Biochemist: The target is the DNA-binding transcriptional regulator Cro from Arsenophonus: MYKSYVIKYFNSAAALARTLNINRASISTWNEIIPEKRALQIERITAGALTYDPALYIKSPFTQNKSSKTEYCNKETNIGLAKCENF

The starting nanobody, numbered sequentially along its chain, is: QVQLQESGGGLVQPGGSLRLSCAASGDTSHIFTMGWYRQAPGHQRELVAVKIKDFGPHYTESVKGRFTISRDNARKMVYLQMNSLKPEDTAVYYCNAISLYYDDGDLEIYPYWGQGTQVTVSS

Here is the predicted structure of the unmutated complex.
Amino acid sequence: MYKSYVIKYFNSAAALARTLNINRASISTWNEIIPEKRALQIERITAGALTYDPALYIKSPFTQNKSSKTEYCNKETNIGLAKCENF
Amino acid sequence: QVQLQESGGGLVQPGGSLRLSCAASGDTSHIFTMGWYRQAPGHQRELVAVKIKDFGPHYTESVKGRFTISRDNARKMVYLQMNSLKPEDTAVYYCNAISLYYDDGDLEIYPYWGQGTQVTVSS
Repeated sequence: MYKSYVIKYFNSAAALARTLNINRASISTWNEIIPEKRALQIERITAGALTYDPALYIKSPFTQNKSSKTEYCNKETNIGLAKCENF
Repeated sequence: QVQLQESGGGLVQPGGSLRLSCAASGDTSHIFTMGWYRQAPGHQRELVAVKIKDFGPHYTESVKGRFTISRDNARKMVYLQMNSLKPEDTAVYYCNAISLYYDDGDLEIYPYWGQGTQVTVSS
């Protein structure tokens, strides 16, 4: 589900935030493909006028779990850490 | 709980018109979305039209320009005006309502369905 289409459907990010009972700032942090949980909620709220497309959320075994850990470790480089902390 | 009662189905000739009605009763103060689905024999249930509270209506492509959804919030009613009916519009039509609850700061979403009303378009 695309962020721009959902915001257009609800006329504003503010109206969408009120409907979901979340802060508008949370919506501003969304990528163009919105969080899967929110896509499922919006499909239910709209009775299918906006549809959840599972193809947008297909998870790669190589990408989801290890990319999150790798990305975290890479972000520590700017604070003087040359490697991930010991887990 | 929300109860939904459909009416207005029947047999009509091609090119004819029908108006479906759906009355909501029970805990209706939290209804956010009302709409119509249909299911023909051997087919999946499909969305026809929805009316979401303060937002504009949505229609499936095959009924645009022929069907009109309207909603009377004071009477807790939703209507589907079906014009220029075609044999492919033959189906059981279901009223649907979605209630939103914000208890404990979390959004809770509850769907409700009517029992359905038969629409038959045949010469």

Structural biologist: Every structure and binding verdict here comes from computation, not from experiment.

Biochemist: Is the I52P/Y102R/L107I variant worth synthesizing for tighter binding?

Structural biologist: Likely yes; it is predicted to bind better and becomes the baseline. In CDR3, Tyr102 hydrogen-bonds to the target's Thr19 backbone, whereas Arg102 bonds to its Arg18 backbone and Asn21. Ile107 adds target Gln41 to its packing against Leu20. In CDR2, Pro52 gives up most of the isoleucine's contact, but nearby Phe55 and Gly56 engage target Tyr9. No substitution can take sole credit.

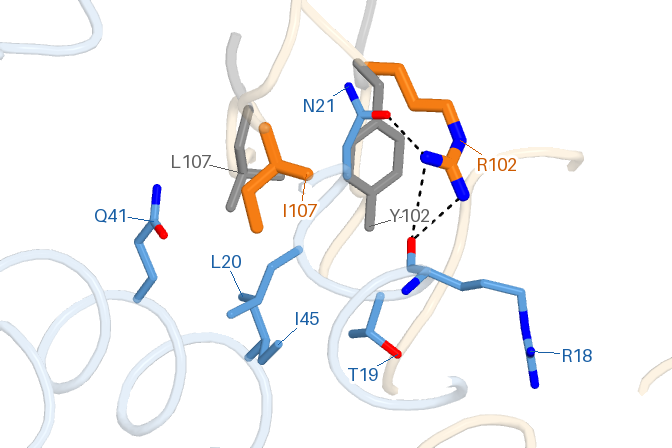
L107I and Y102R near target Arg18, Leu20, Asn21 and Gln41, with old side chains gray, new ones orange and target residues blue. The close-ups each come from a single predicted structure, whose polar contacts are dashed; the text follows the consensus of the predictions, so the two can differ.

Biochemist: Which direction does binding move with I109K?

Structural biologist: Sharply downward in the prediction, with no reliable bound arrangement. Ile109 in CDR3 lies against Gln41, Arg44 and Ile45 on a target helix. Lysine probably loses that greasy fit while bringing positive charge close to Arg44.

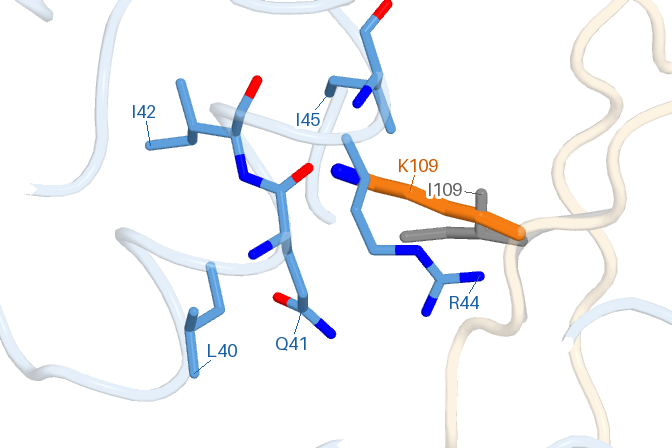
I109K overlaid on the earlier pose, by target Gln41, Arg44 and Ile45.

Biochemist: What does I107L/E108D/P111K do to the strength of the complex?

Structural biologist: It is predicted to weaken it greatly. Among these CDR3 changes, Leu107 keeps target Leu20 but loses Gln41, and position 108 has no lasting contact either way. Lys111 grazes target Arg44, so charge repulsion may contribute, as may losing the proline's rigidity.

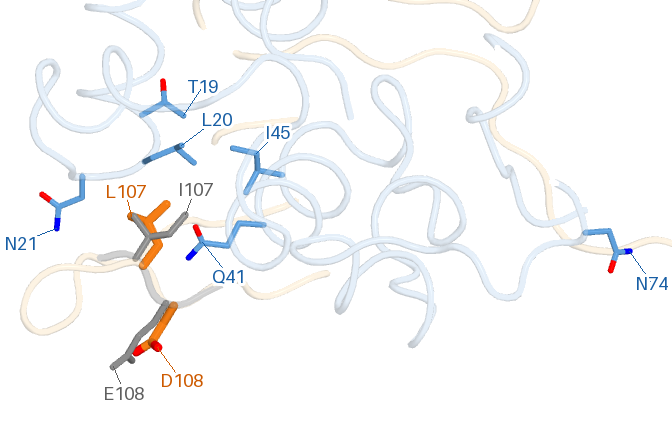
I107L and E108D, with target Leu20, Gln41 and Ile45.

Biochemist: Is the binder improved by F32Y/D106E/I109S?

Structural biologist: It appears not; predicted binding is far worse, and the placement is uncertain. In the baseline, CDR1's Phe32 rests on target Thr19 and Ile45, while CDR3's Asp106 forms salt bridges with target Lys37 and Arg38. Glutamate retains the charge, so I suspect the hydroxyls introduced at 32 and 109, where nonpolar side chains pack.

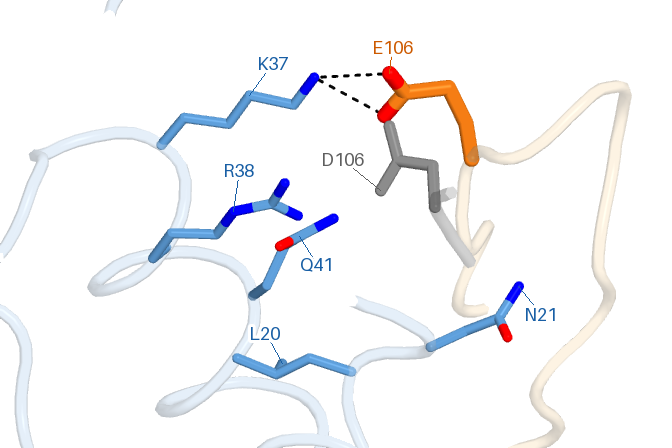
D106E beside target Asn21, Lys37, Arg38 and Gln41.

Biochemist: True or false: with F55T/L100T/E108N, the nanobody no longer binds as well as the baseline.

Structural biologist: True, it is predicted to bind less well. Phe55 covers the target's Tyr9 and Phe10, but threonine keeps only Phe10. In CDR3, Thr100 hardly reaches target Ile45, which leucine packs against, and Asn108 stays uninvolved. Smaller, more polar side chains plausibly leave these hydrophobic surfaces poorly covered.

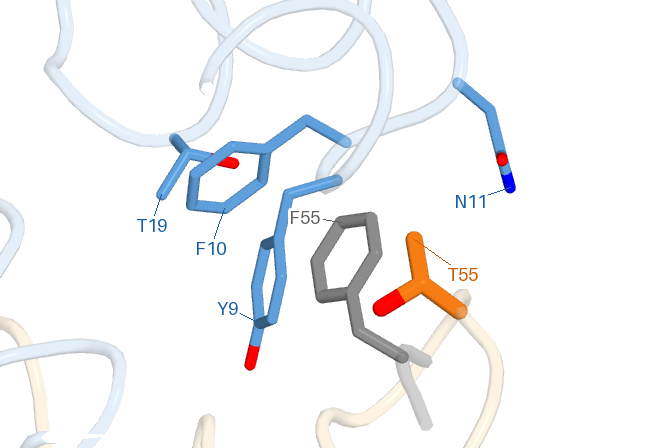
F55T next to target Tyr9 and Phe10.

Biochemist: Would F55Y/G105S/I107V be worth making?

Structural biologist: No, it probably binds far worse. Tyr55 contacts target Phe10 and Ala15 but leaves Tyr9, and the binder's Gly56 loses its hydrogen bond there too. The shorter Val107 no longer reaches target Gln41. Ser105 in CDR3 remains as peripheral as glycine, so the other changes seem likelier causes.

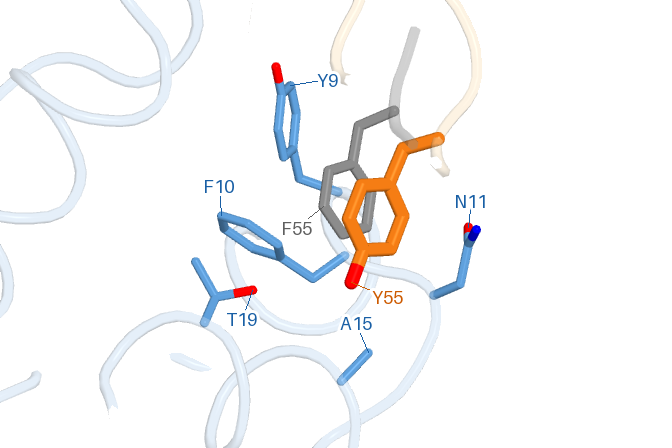
F55Y with target Tyr9, Phe10 and Ala15.

Biochemist: Which way does R102Q move binding?

Structural biologist: Nowhere; the prediction stays about flat, and the baseline keeps arginine. Gln102 still leans on target Asn21 but lacks the hydrogen bonds to it and to the Arg18 backbone. Those bonds apparently add little, perhaps because water satisfies the same groups.

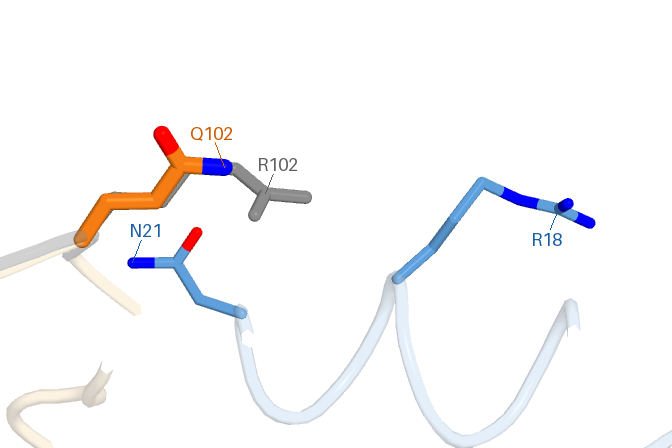
R102Q near target Arg18 and Asn21.

Biochemist: How does P52G/D106G/Y110F affect the complex?

Structural biologist: It weakens it, by the prediction. Gly106 preserves a backbone hydrogen bond to target Asn21 but cannot pair with Lys37 and Arg38 or bond to Gln41. Gly52 loses a faint touch on target Tyr9, and CDR3 position 110 has no stable contact either way. The missing charge is a plausible cause, though the glycines may also loosen the loops.

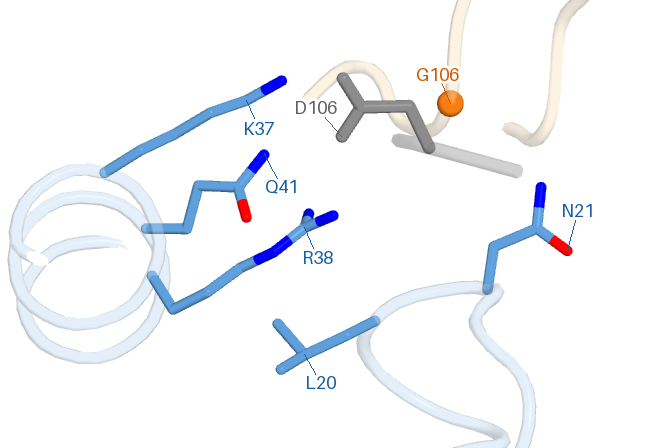
D106G with target Asn21, Lys37, Arg38 and Gln41.

Biochemist: Does V50I/G56D/I109A improve the binder?

Structural biologist: It appears not; computed binding drops steeply. Ile50 in CDR2 extends its packing from target Ala47 to Thr46, but Asp56 loses the backbone hydrogen bond to target Tyr9. Ala109 retains only target Arg44, abandoning Gln41 and Ile45, which again suggests a need for hydrophobic bulk there.

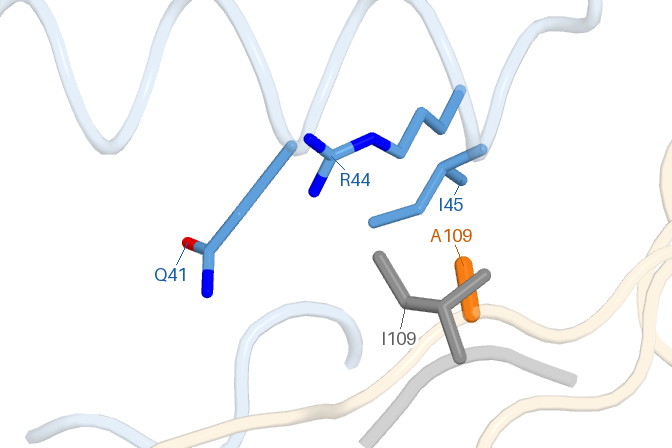
I109A facing target Gln41, Arg44 and Ile45.

Biochemist: True or false: F32A/I107L/P111E falls short of the baseline.

Structural biologist: True, its predicted binding is weaker. Ala32 is too short to reach target Thr19 and Ile45 as the phenyl ring does. Leu107 again loses target Gln41, Glu111 finds no partner, and CDR2 loosens its hold on target Tyr9. Lost packing is the likely explanation.

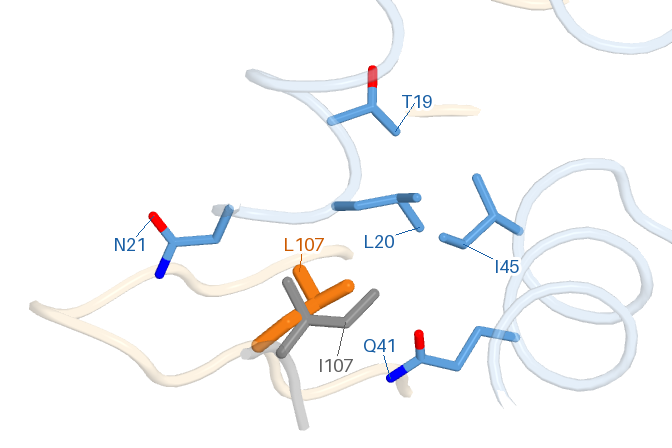
I107L near target Leu20, Gln41 and Ile45.

Biochemist: Is G56R worth synthesizing?

Structural biologist: Yes, likely; predicted binding improves, making this the baseline. Arg56 keeps the backbone hydrogen bond to target Tyr9 and adds packing against that residue, which glycine cannot offer. The gain belongs to this substitution alone and probably reflects the added contact, since no salt bridge appears.

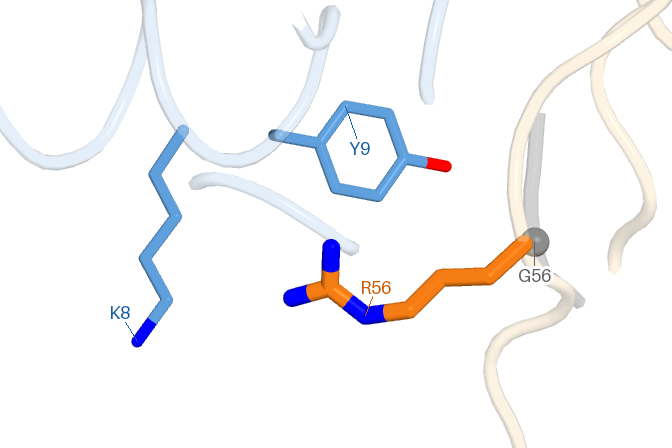
G56R beside target Lys8 and Tyr9.

Biochemist: Where does binding go with F55V/I98F/D106L?

Structural biologist: Far downward in the prediction, leaving no trustworthy pose. In the baseline, Phe55 spans target Tyr9, Phe10 and Ala15, and CDR3's Ile98 sits against target Ile45. Valine shrinks the former, phenylalanine may crowd the latter, and Leu106 removes the charge facing target Lys37 and Arg38. Any could be responsible.

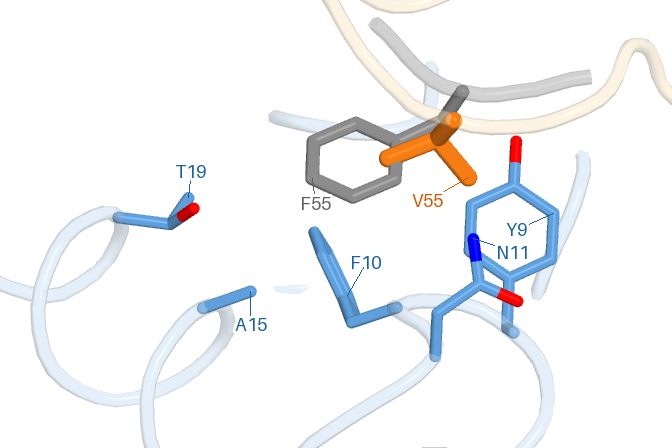
F55V with target Tyr9, Phe10 and Ala15.

Biochemist: What does F32N/R102H/G105P do to the complex?

Structural biologist: It is predicted to weaken it severely, with no dependable docking. Asn32 puts a polar amide where a ring meets target Thr19 and Ile45. Pro105 restricts the backbone just before the binder's Asp106 and could distort that loop. His102 replaces an arginine bonded to target Asn21, though glutamine is tolerated there.

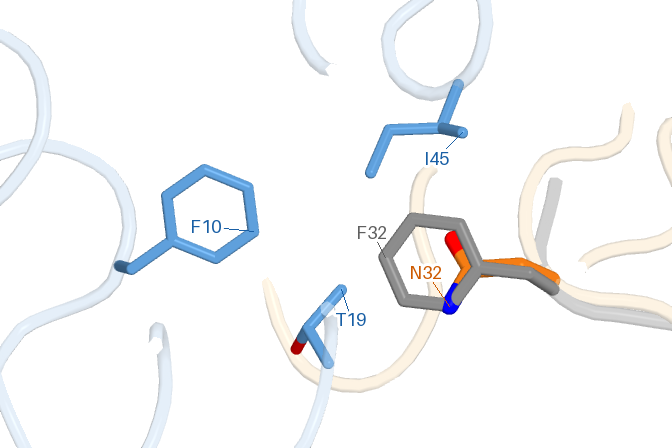
F32N overlaid on the earlier pose, near target Phe10, Thr19 and Ile45.

Biochemist: Is T33M/F55T/H58L an improvement?

Structural biologist: Apparently not; predicted binding is much worse and the complex is poorly defined. Methionine cannot reproduce the hydrogen bond from CDR1's Thr33 to the target's Ile45 backbone. Thr55 again removes the ring facing target Tyr9 and Phe10, and Leu58 replaces a CDR2 histidine resting on target Ala49. Their effects cannot be separated.

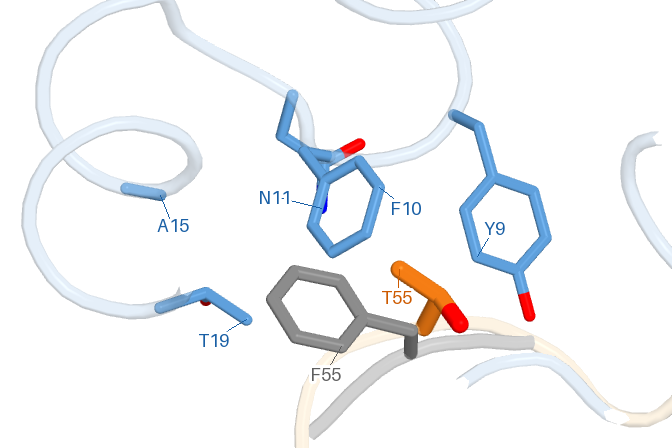
F55T overlaid on the earlier pose, by target Tyr9, Phe10 and Ala15.

Biochemist: True or false: D106E alone binds less well than the baseline.

Structural biologist: False; it is predicted to bind about as well, and aspartate stays. Glu106 keeps the backbone bond to target Asn21 and the salt bridge to Lys37, while losing Arg38 and Gln41. Retaining the charge may suffice, although new binder contacts around target Ala47 to Ala49 could compensate. This points toward F32Y or I109S as the earlier problem.

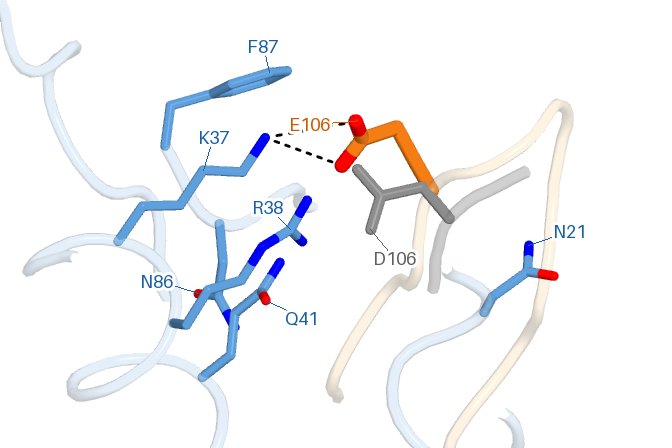
D106E, old binder overlaid on the new pose, with target Asn21, Lys37, Arg38 and Gln41.

Biochemist: Should I make D103E for tighter binding?

Structural biologist: Probably not; computed binding looks unchanged, so the baseline stands. Either acid at this CDR3 position only brushes target Asn21, leaving the extra length little to do. A backbone hydrogen bond appears from the binder's Ile109 to target Arg44, without evident benefit.

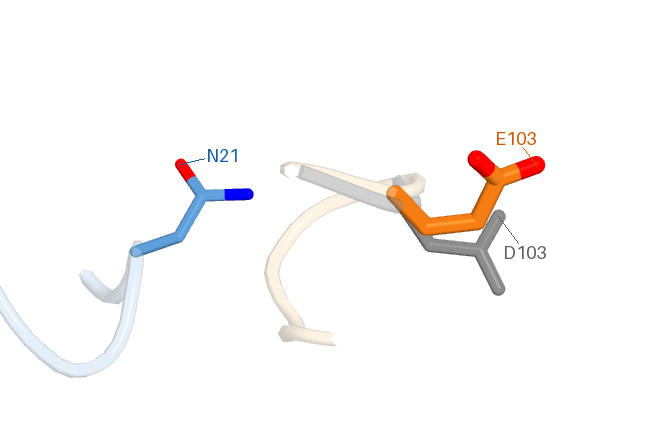
D103E next to target Asn21.

Biochemist: Which direction does F55M/H58F/I98Y take binding?

Structural biologist: Steeply downward, according to the prediction. Met55 still contacts target Tyr9 and Phe10 but loses Ala15, and Phe58 rests on target Ala49 as histidine does. Tyr98 trades target Ile45 for Ala47, perhaps because its ring cannot fit the isoleucine's space. These modest shifts do not fully explain the drop.

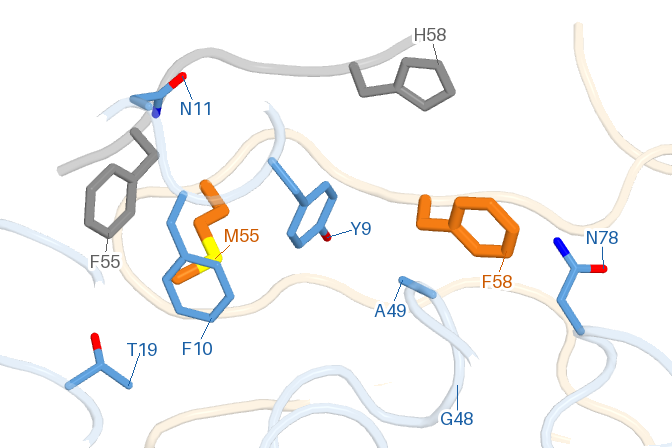
F55M and H58F with target Tyr9, Phe10, Gly48 and Ala49.

Biochemist: What does I98Y/D103A/I109L do to binding strength?

Structural biologist: It is expected to weaken it greatly. Tyr98 again leaves target Ile45, now just skimming Arg44. Leu109 holds target Arg44 and Ile45 but loses Gln41, while Ala103 stays marginal. Shape seems to matter around this helix, although neither isoleucine replacement is isolated.

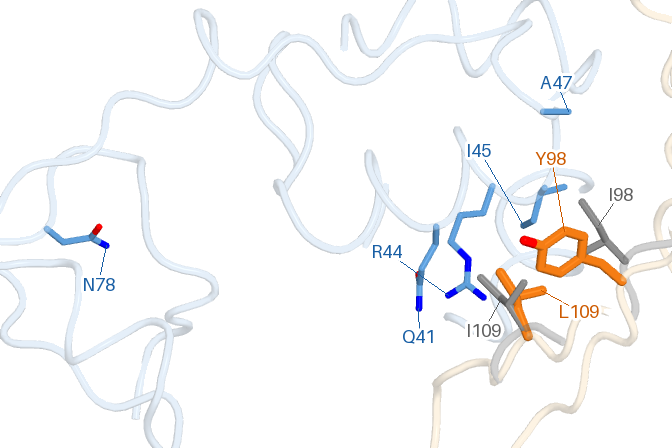
I109L and I98Y near target Gln41, Arg44, Ile45 and Ala47.

Biochemist: Is the binder improved by T33Y/R56V/G105L?

Structural biologist: It appears so; predicted binding rises, and these substitutions are kept. Tyr33 exchanges threonine's hydrogen bond for packing on target Ile45 and Ala47. Leu105 gains a backbone hydrogen bond to target Arg38, where glycine has only glancing contact. Val56 largely releases target Tyr9, and the binder's Leu100 and Ile107 lose target Ile45 and Gln41, respectively. The gains at 33 and 105 presumably outweigh those losses, but their shares are unknown.

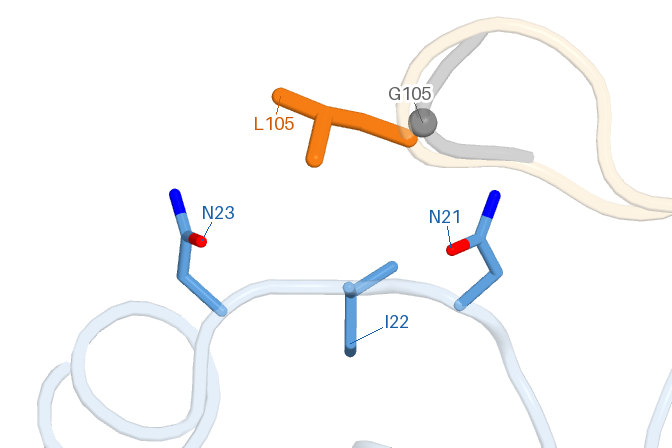
G105L with target Asn21, Ile22 and Asn23.

Biochemist: Which design is best overall?

Structural biologist: That last one, carrying T33Y/I52P/G56V/Y102R/G105L/L107I relative to the start. It has a confidently modelled interface and far better predicted binding than the starting nanobody.

Its sequence is: QVQLQESGGGLVQPGGSLRLSCAASGDTSHIFYMGWYRQAPGHQRELVAVKPKDFVPHYTESVKGRFTISRDNARKMVYLQMNSLKPEDTAVYYCNAISLYRDDLDIEIYPYWGQGTQVTVSS

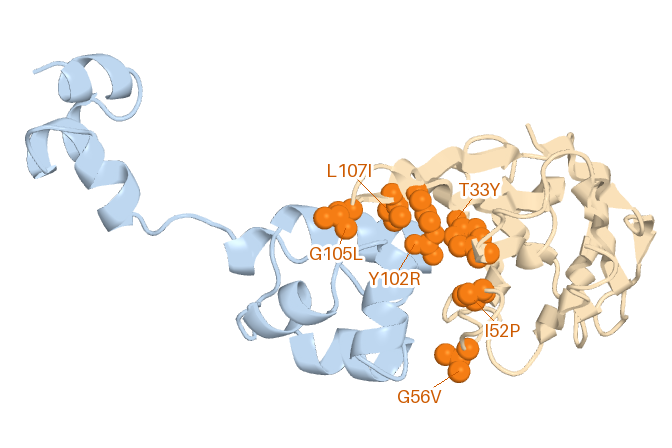
The final complex, with the target pale blue, the binder pale orange and side chains that differ from the start as orange spheres.

Biochemist: What does this target want from a binder?

Structural biologist: The predictions favor hydrophobic cover around the target's Ile45, supplied by the binder's Phe32, Tyr33, Ile98 and Ile109. They also favor phenylalanine at 55 against target Tyr9 and Phe10, isoleucine at 107 against target Leu20, and an acid at 106 facing the target's Lys37 and Arg38. Binder Val50 and His58 extend the interface along the target's Ala47 to Ala49 loop. Position 102 accepts arginine or glutamine, and 103 either acid. Arginine at 56 beats glycine on its own, yet the best design manages with valine.

The clearest thing to avoid is lysine at 109. The predictions also disfavor shrinking or adding polarity to 32, 55 or 109, placing an aromatic ring at 98, and removing the charge at 106, though those warnings rest on combined substitutions.